# Fitting a nanobody to a bacterial 4Fe-4S ferredoxin-type domain

A tyrosine in a loop near the N terminus is the only aromatic residue at this site on the target, a bacterial 4Fe-4S ferredoxin-type domain-containing protein. Aspartate, lysine and arginine flank it, while nearby strands carry several aliphatic side chains.

Target sequence: MPSKMALVDYKRCHPEKCNSGVCAAALACSHKLLKQEAPYEIPMTDPFLCQGCGDCVRACPLKAIKIVKM

The binder is a 125-residue nanobody, numbered sequentially rather than by an antibody scheme.

Starting sequence: QVQLQESGGGLVQAGGSLRLSCAASGRTDSIDYMGWFRQAPGKEREFVAAIDLLRGLTKYVDSVKGRFTISRDNSKNTVYLEMNSLKPEDTAVYYCGAVVLEDDDDYPEYDPKYWGQGTQVTVSS

Co-folded model of the target and the binder:
């Protein structure tokens, strides 16, 4: 089965525009597949367990999170 | 617009090593991610590894962690897969794929836009 992955579009991701630098998409992921090491950092992805639910896509105010079927 | 060509496959004994290459040509500045996938006979294609071309962040399927390393050489528009400690179950056709993230809010999901033709890796016991 192809894996789905949440990936960060760096052209859209601007952590300095997020509330207190906190990535809403990382907080929305119930499987902890997007992680932000510190406020104001671009979140790191762990796409391995992603099921493509889209919570992170909907949570990002800058629409910087995309789903890719890999 | 973008062409991907894999190379480096072959026959190797278990425990051996191979390095695969994926050379990209054409409008390569549009590519956000590149990755490796594999398909064994009678199985569906599965994800192996991916790399973010801007920041160099990498991801791997668990079965290859510690054994495979994906890397990039942006000056050559090439992505590599170094495969160490190879096992017979790694036998497959390995494909390179390229992801272009479109600036289109209406697209819920993307497939890799470009694919290579594949290179055979065979690991004998």
């Amino acid at each position: 089965m192809p894996s789905k992955m949440a990936l960060v579009d760096y052209k859209r991701c601007h952590p300095e525009k997020c509330n207190s630098g906190v990535c809403a998409a990382a907080l929305a992921c119930s499987h902890k597949l997007l992680k932000q090491e510190a406020p104001y950092e671009i979140p790191m992805t762990d796409p391995f367990l992603c099921q493509g639910c889209g919570d992170c896509v909907r949570a990002c105010p800058l629409k910087a999170i995309k789903i890719v079927k890999m | 617009q973008v062409q991907l060509q894999e190379s480096g496959g072959g026959l190797v004994q278990a425990g051996g090593s191979l390095r695969l290459s994926c050379a990209a040509s054409g409008r390569t500045d549009s590519i956000d991610y590149m990755g490796w996938f594999r398909q064994a006979p009678g199985k569906e294609r599965e994800f192996v590894a991916a790399i973010d071309l801007l920041r160099g962040l990498t991801k791997y399927v668990d079965s290859v962690k510690g054994r495979f390393t994906i890397s990039r050489d942006n000056s050559k528009n090439t992505v590599y897969l170094e495969m160490n400690s190879l096992k017979p179950e790694d036998t497959a056709v390995y494909y390179c794929g390229a992801v272009v993230l479109e600036d289109d809010d209406d697209y819920p999901e993307y497939d890799p836009k470009y694919w290579g033709q594949g290179t055979q890796v065979t690991v004998s016991s």

All structures and binding outcomes here are computed, and none has been measured. Each variant is built on the current lead and compared with it, beginning with the starting design, which has no reliably predicted pose.

## 1. Binder position 33

For this binder, changing tyrosine 33 to threonine in CDR1 is predicted to hinder binding. The edit swaps a large ring for a small polar side chain, but neither version docks convincingly, so no particular contact can be blamed. The starting design remains the current lead.

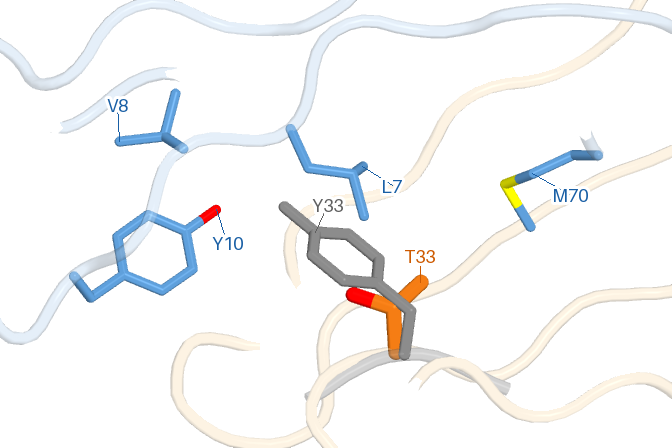
Tyrosine 33 to threonine beside target Leu7, Val8, Tyr10 and Met70, with the old side chain gray, the new one orange and target residues blue. These views use one predicted model apiece and draw its polar contacts as dashes; the description keeps to bonds found in a majority of the models.

## 2. Binder positions 101, 111 and 112

Adding three CDR3 edits, leucine 101 to threonine, aspartate 111 to isoleucine and proline 112 to arginine, is expected to make binding weaker. The pose stays uncertain, leaving no dependable contacts to explain the loss. All three are dropped.

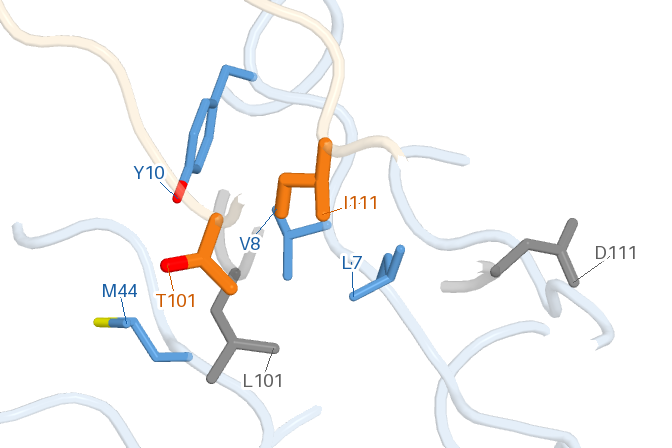
Leucine 101 to threonine and aspartate 111 to isoleucine near target Leu7, Val8, Tyr10 and Met44, with the old binder overlaid on the new pose.

## 3. Binder position 104

The aspartate 104 to leucine variant is predicted to engage the target about as strongly as the current lead. Trading a CDR3 charge for a hydrophobic group still gives no trustworthy pose, and the edit is not kept.

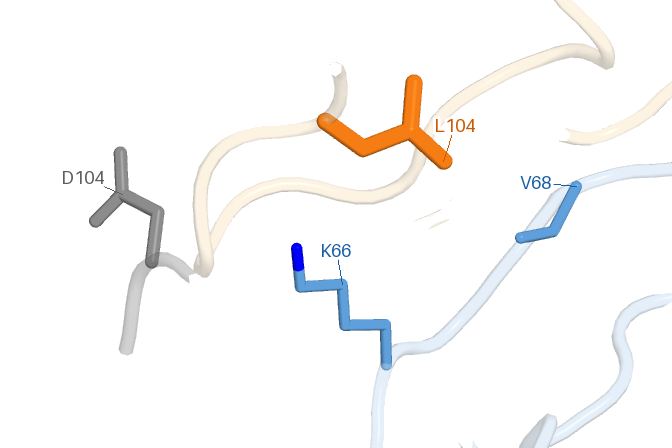
Aspartate 104 to leucine near target Lys66 and Val68, with the old binder overlaid on the new pose.

## 4. Binder positions 105 and 111

Changing aspartate 105 to tyrosine and aspartate 111 to glutamate is likely a wash for predicted binding. In this variant's model, binder Glu111 rests against target Lys69, while binder Tyr105 finds no consistent partner. Neither CDR3 edit is carried forward.

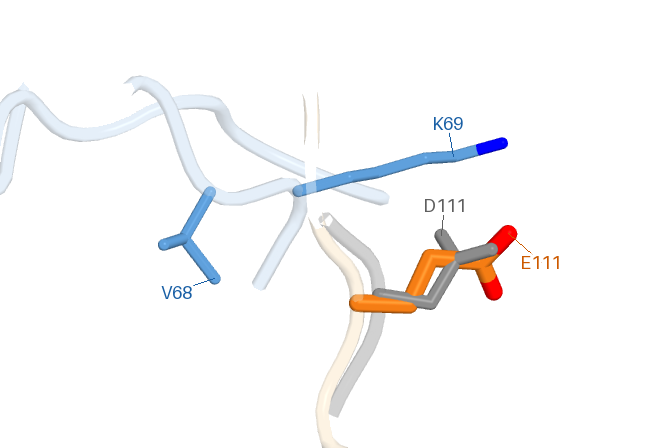
Aspartate 111 to glutamate beside target Val68 and Lys69.

## 5. Binder position 55

In the arginine 55 to tyrosine variant, the binder's predicted hold on the target is far stronger. Where the arginine had no dependable placement, the new CDR2 ring lies against target Tyr10 and Ile42.

A broad ring plausibly suits this aromatic and aliphatic patch better than a flexible cation, especially with target Lys11 and Arg12 nearby. This variant becomes the current lead.

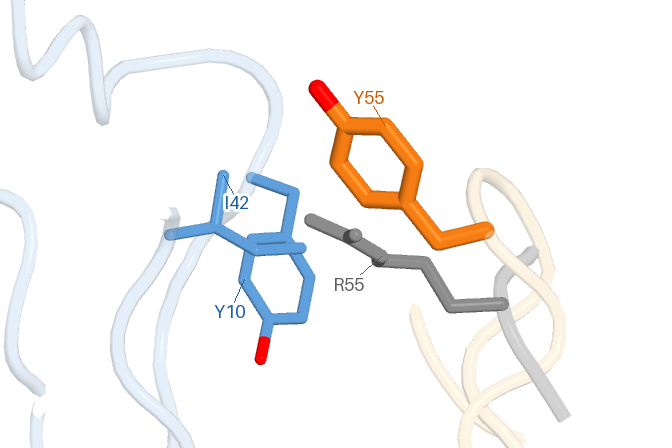
Arginine 55 to tyrosine beside target Tyr10 and Ile42.

## 6. Binder positions 52, 99 and 112

Predicted affinity after aspartate 52 to phenylalanine, valine 99 to leucine and proline 112 to tyrosine stands below that of the current lead. Binder Phe52 keeps the aspartate's contact with target Tyr10 and adds Lys11. Binder Leu99 touches target Val68 as valine did, and binder Tyr112 meets Val68 where proline only grazed Val68 and Lys69.

Meanwhile, binder Leu54 loses target Tyr10, binder Tyr55 loses target Ile42, and binder Lys59 trades packing on target Met5 for Thr45. The added bulk may displace CDR2, though no single edit can be blamed. The set is dropped.

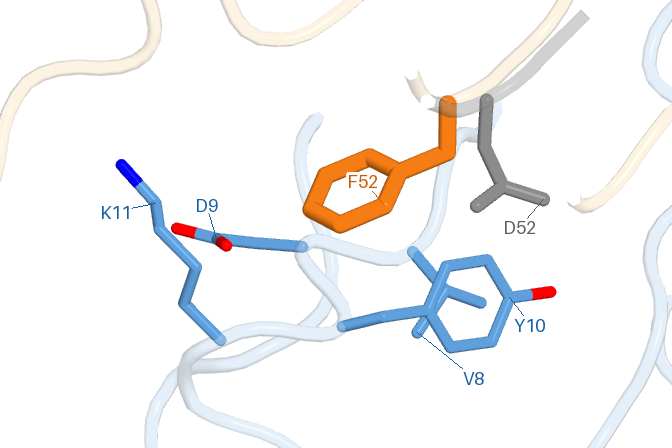
Aspartate 52 to phenylalanine beside target Val8, Asp9, Tyr10 and Lys11.

## 7. Binder positions 33 and 101

For this binder, tyrosine 33 to lysine with leucine 101 to proline is predicted to hinder binding severely. In the current lead, binder Tyr33 sits on target Leu7 and hydrogen bonds to the backbone of Val8, while binder Leu101 leans on target Asp9 and Lys66.

The variant has no reliable pose at all. Lysine removes a ring and proline constrains the CDR3 backbone, so either could be responsible. Both are discarded.

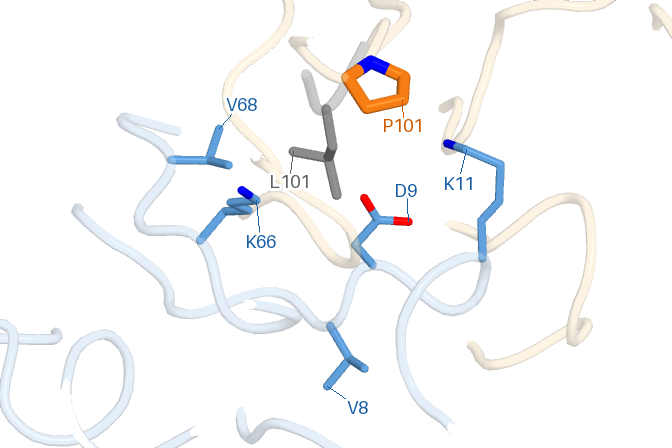
Leucine 101 to proline near target Val8, Asp9, Lys11, Lys66 and Val68, with the variant overlaid on the earlier pose.

## 8. Binder position 59

Adding lysine 59 to methionine in CDR2 is expected to make binding tighter. The lysine touches target Met5 and Leu7 and hydrogen bonds to Thr45, including its backbone. Methionine gives up those bonds and nestles against target Leu7, Thr45 and Pro47.

This patch is largely nonpolar, so a flexible, uncharged side chain probably avoids the cost of stripping water from a lysine. The edit joins the current lead.

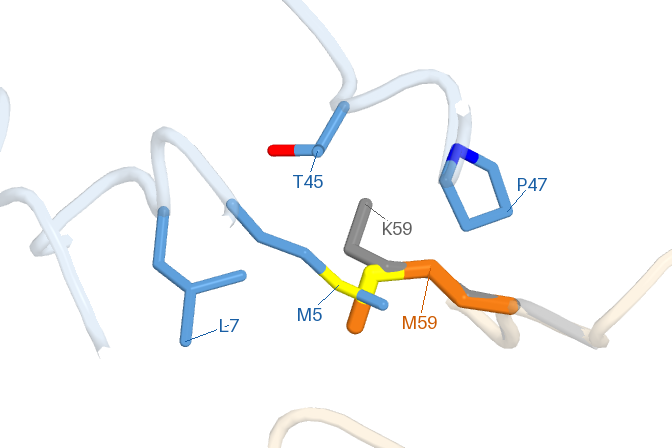
Lysine 59 to methionine beside target Met5, Leu7, Thr45 and Pro47.

## 9. Binder position 101

The leucine 101 to phenylalanine variant is modelled to engage the target about as strongly as the current lead. The ring keeps leucine's contacts with target Asp9 and Lys66 and also reaches Val68.

Binder Asp105 gains a salt bridge to target Arg12, but binder Glu102 loses a backbone hydrogen bond with target Lys66. These changes may cancel, and leucine stays.

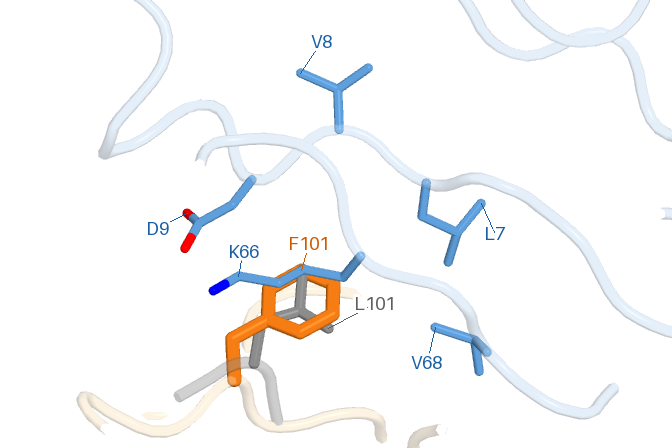
Leucine 101 to phenylalanine beside target Leu7, Val8, Asp9, Lys66 and Val68.

## 10. Binder position 57

Changing leucine 57 to methionine in CDR2 is likely a setback for predicted binding. Both side chains touch target Tyr10 and Met44, and binder Asp62 even gains a contact with target Phe48. The contacts do not explain the loss, although methionine's extra flexibility may carry a cost. Leucine is retained.

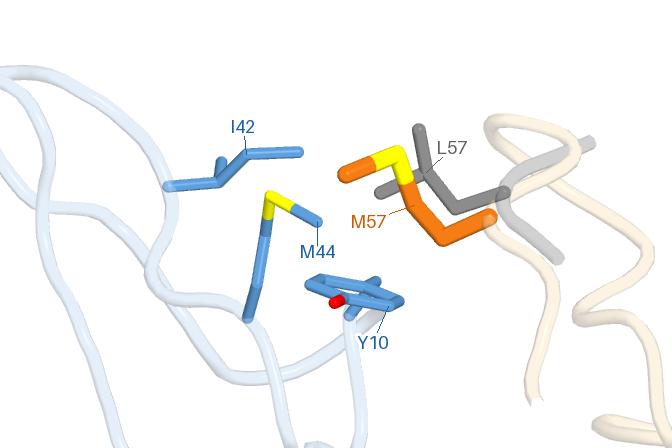
Leucine 57 to methionine beside target Tyr10, Ile42 and Met44.

## 11. Binder positions 54, 101 and 109

In the variant combining leucine 54 to tyrosine, leucine 101 to phenylalanine and glutamate 109 to tyrosine, the binder's computed hold is stronger. Binder Tyr54 extends leucine's contact with target Tyr10 to Lys11, and binder Phe101 again adds target Val68. Binder Tyr109 stays on target Ile67 but forfeits the glutamate's salt bridge to Lys4.

CDR3 contacts also rearrange. Binder Asp106 replaces Asp103 as the salt-bridge partner of target Arg12, and binder Asp105 gains a backbone hydrogen bond with that arginine. Binder Glu102 loses its bond with target Lys66, and binder Tyr110 leaves target Val68.

Since the edit at 101 was neutral alone, the gain probably involves one or both tyrosines. All three edits enter the current lead.

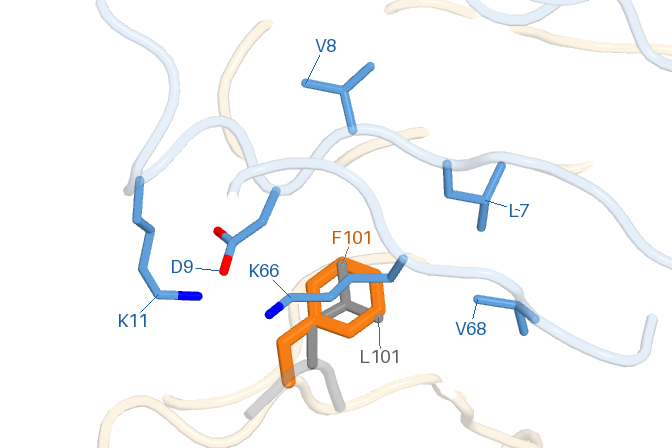
Leucine 101 to phenylalanine beside target Leu7, Val8, Asp9, Lys11, Lys66 and Val68.

## 12. Binder positions 54, 99 and 109

Modelled affinity after tyrosine 54 to lysine, valine 99 to leucine and tyrosine 109 to phenylalanine falls below that of the current lead. Binder Lys54 still touches target Tyr10 and hydrogen bonds to its backbone, but loses Lys11, whose positive charge may repel it.

Binder positions 99 and 109 keep target Val68 and Ile67 respectively, while binder Met59 slips off target Met5 and Thr45. The three effects cannot be separated, and none of the edits is kept.

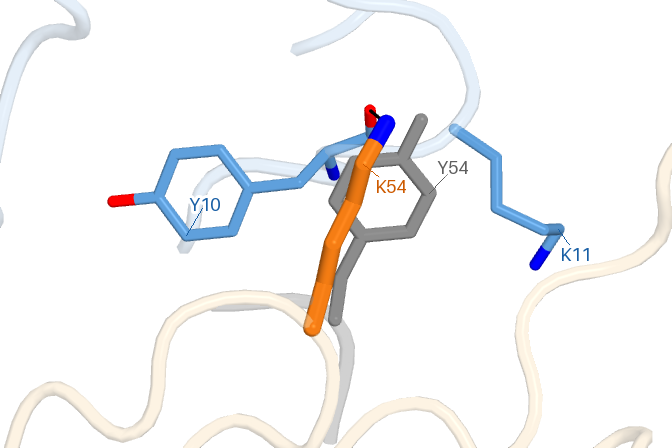
Tyrosine 54 to lysine beside target Tyr10 and Lys11.

## 13. Binder position 52

For this binder, aspartate 52 to valine is predicted to hinder binding greatly. Valine touches target Tyr10 just as aspartate does, but binder Tyr54 loses that ring and binder Met59 loses target Leu7 and Thr45. New contacts from binder Phe47 to target Pro47 and binder Leu57 to target Ile42 evidently do not compensate.

The small, polar aspartate may hold CDR2 in shape, which would also fit the loss in the variant containing Phe52. Aspartate stays.

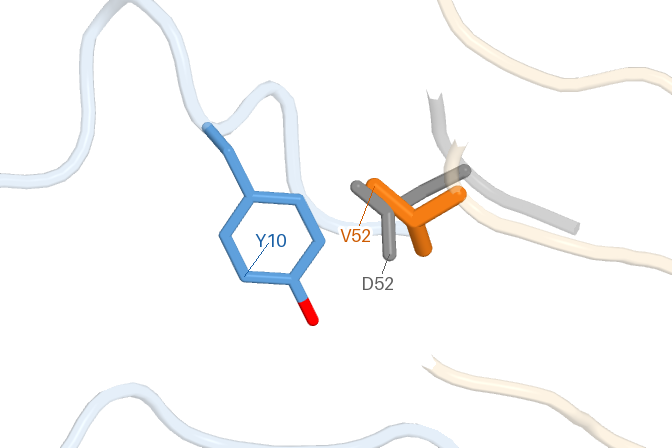
Aspartate 52 to valine beside target Tyr10.

## 14. Binder position 112

Adding proline 112 to aspartate is expected to make binding weaker. Proline only brushes target Val68 and Lys69, and aspartate has no lasting target contact. Binder Met59 loses target Met5, though binder Tyr110 and Lys113 gain contacts with target Val68 and Lys69.

Proline's value may lie in stiffening CDR3, consistent with the losses in both earlier variants that replaced it. The edit is dropped.

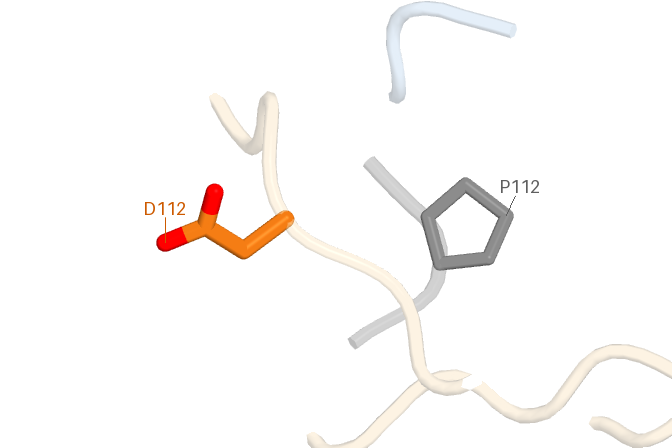
Proline 112 to aspartate, with the old binder overlaid on the new pose and no target residue close enough to draw.

## 15. Binder positions 102 and 103

The variant with glutamate 102 to arginine and aspartate 103 to glutamate is predicted to engage the target more strongly than the current lead. Binder Arg102 makes a backbone hydrogen bond with target Arg12, which the glutamate only skimmed. Binder Glu103 gives up the aspartate's backbone bond with Arg12, but lies against target Lys11 and forms a salt bridge with it.

Glutamate's extra reach may help, even though it remains near the like charge of target Asp9. Binder Tyr110 also regains target Val68. Neither edit is tested alone, and both join the current lead.

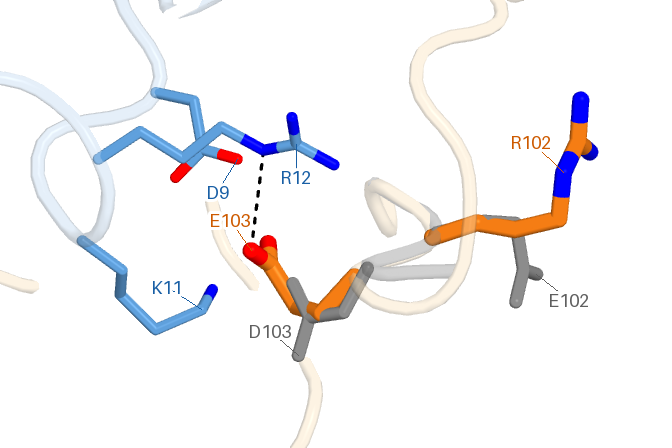
Aspartate 103 to glutamate and glutamate 102 to arginine beside target Asp9, Lys11 and Arg12.

## 16. Binder positions 54 and 101

Changing tyrosine 54 to isoleucine and phenylalanine 101 to tryptophan is likely a major setback for predicted binding. Binder Ile54 keeps target Tyr10 and Lys11, and binder Trp101 adds target Leu7 to the phenylalanine's partners.

However, binder Tyr33 loses its packing on target Val8, and framework Phe47 loses target Met70. The larger ring may crowd its neighbors, or isoleucine may cover the target loop less well. Both edits are discarded.

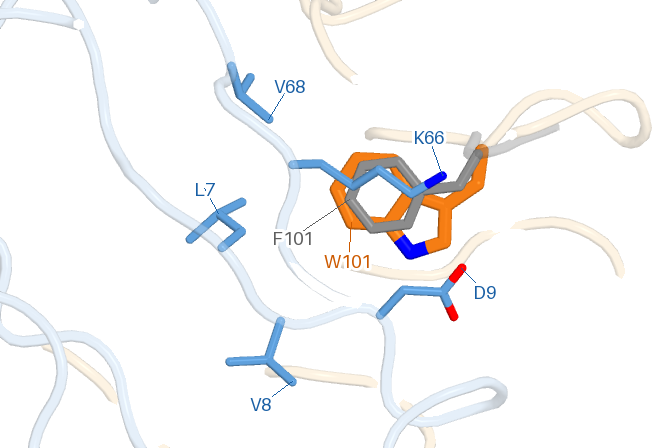
Phenylalanine 101 to tryptophan beside target Leu7, Val8, Asp9, Lys66 and Val68.

## 17. Binder positions 55 and 101

In the variant pairing tyrosine 55 to phenylalanine with phenylalanine 101 to leucine, the binder's computed hold is far weaker. Binder Phe55 still touches target Tyr10 and Ile42, while binder Leu101 keeps target Asp9 and Lys66 but loses Val68.

The pose shifts. Binder Arg102 moves its backbone bond from target Arg12 to Lys66, binder Glu103 stops packing against target Lys11, and binder Phe47 leaves target Met70. The missing hydroxyl at 55 could matter, or the remodelled CDR3 may now depend on Phe101. Neither edit is kept.

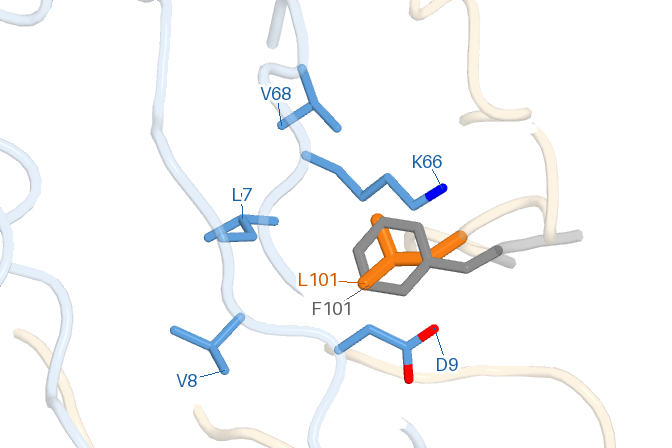
Phenylalanine 101 to leucine beside target Leu7, Val8, Asp9, Lys66 and Val68.

## What this target wants from a binder

The best design is variant 15, carrying Tyr54, Tyr55, Met59, Phe101, Arg102, Glu103 and Tyr109. Its interface is confidently modelled, and its predicted binding is far better than that of the starting design.

Final sequence: QVQLQESGGGLVQAGGSLRLSCAASGRTDSIDYMGWFRQAPGKEREFVAAIDLYYGLTMYVDSVKGRFTISRDNSKNTVYLEMNSLKPEDTAVYYCGAVVFREDDDYPYYDPKYWGQGTQVTVSS

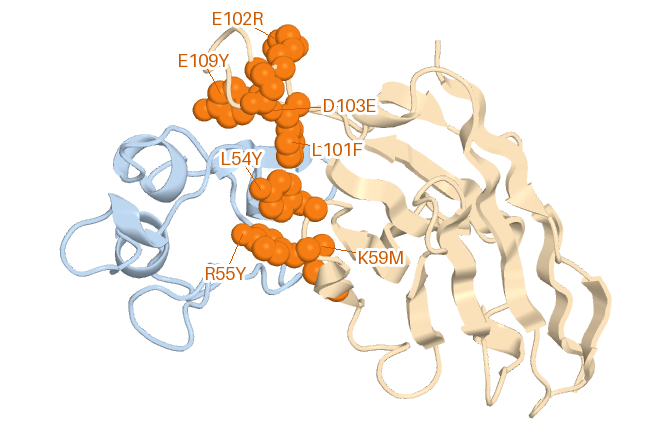
The final complex, with the target pale blue, the binder pale orange and side chains that differ from the start shown as orange spheres.

The predictions favor surrounding target Tyr10 with CDR2: a small aspartate at 52, tyrosines at 54 and 55, and leucine at 57. Single edits support Asp52, Tyr55 and Leu57, whereas the case for Tyr54 rests on combinations.

They also favor nonpolar cover over the target's strands. Binder Met59 lies across target Met5, Leu7, Thr45 and Pro47, binder Tyr33 covers target Leu7 and Val8, and framework Phe37 and Phe47 meet target Met70. Binder Val99, Phe101 and Tyr110 gather on target Val68, while binder Pro108 and Tyr110 form backbone-to-backbone hydrogen bonds along the strand carrying target Ile67 and Lys69.

At the charged loop, the favored design places acids against the target's bases: binder Asp32 and Glu103 pair with target Lys11, and binder Asp106 with target Arg12.

The predictions argue against a positive charge at binder position 55 or 59, a hydrophobic replacement for Asp52, and the loss of Tyr33 or Pro112. They also caution against adding bulk just to gain a contact, since several variants that touch more of the target locally lose packing elsewhere and are predicted to bind less well.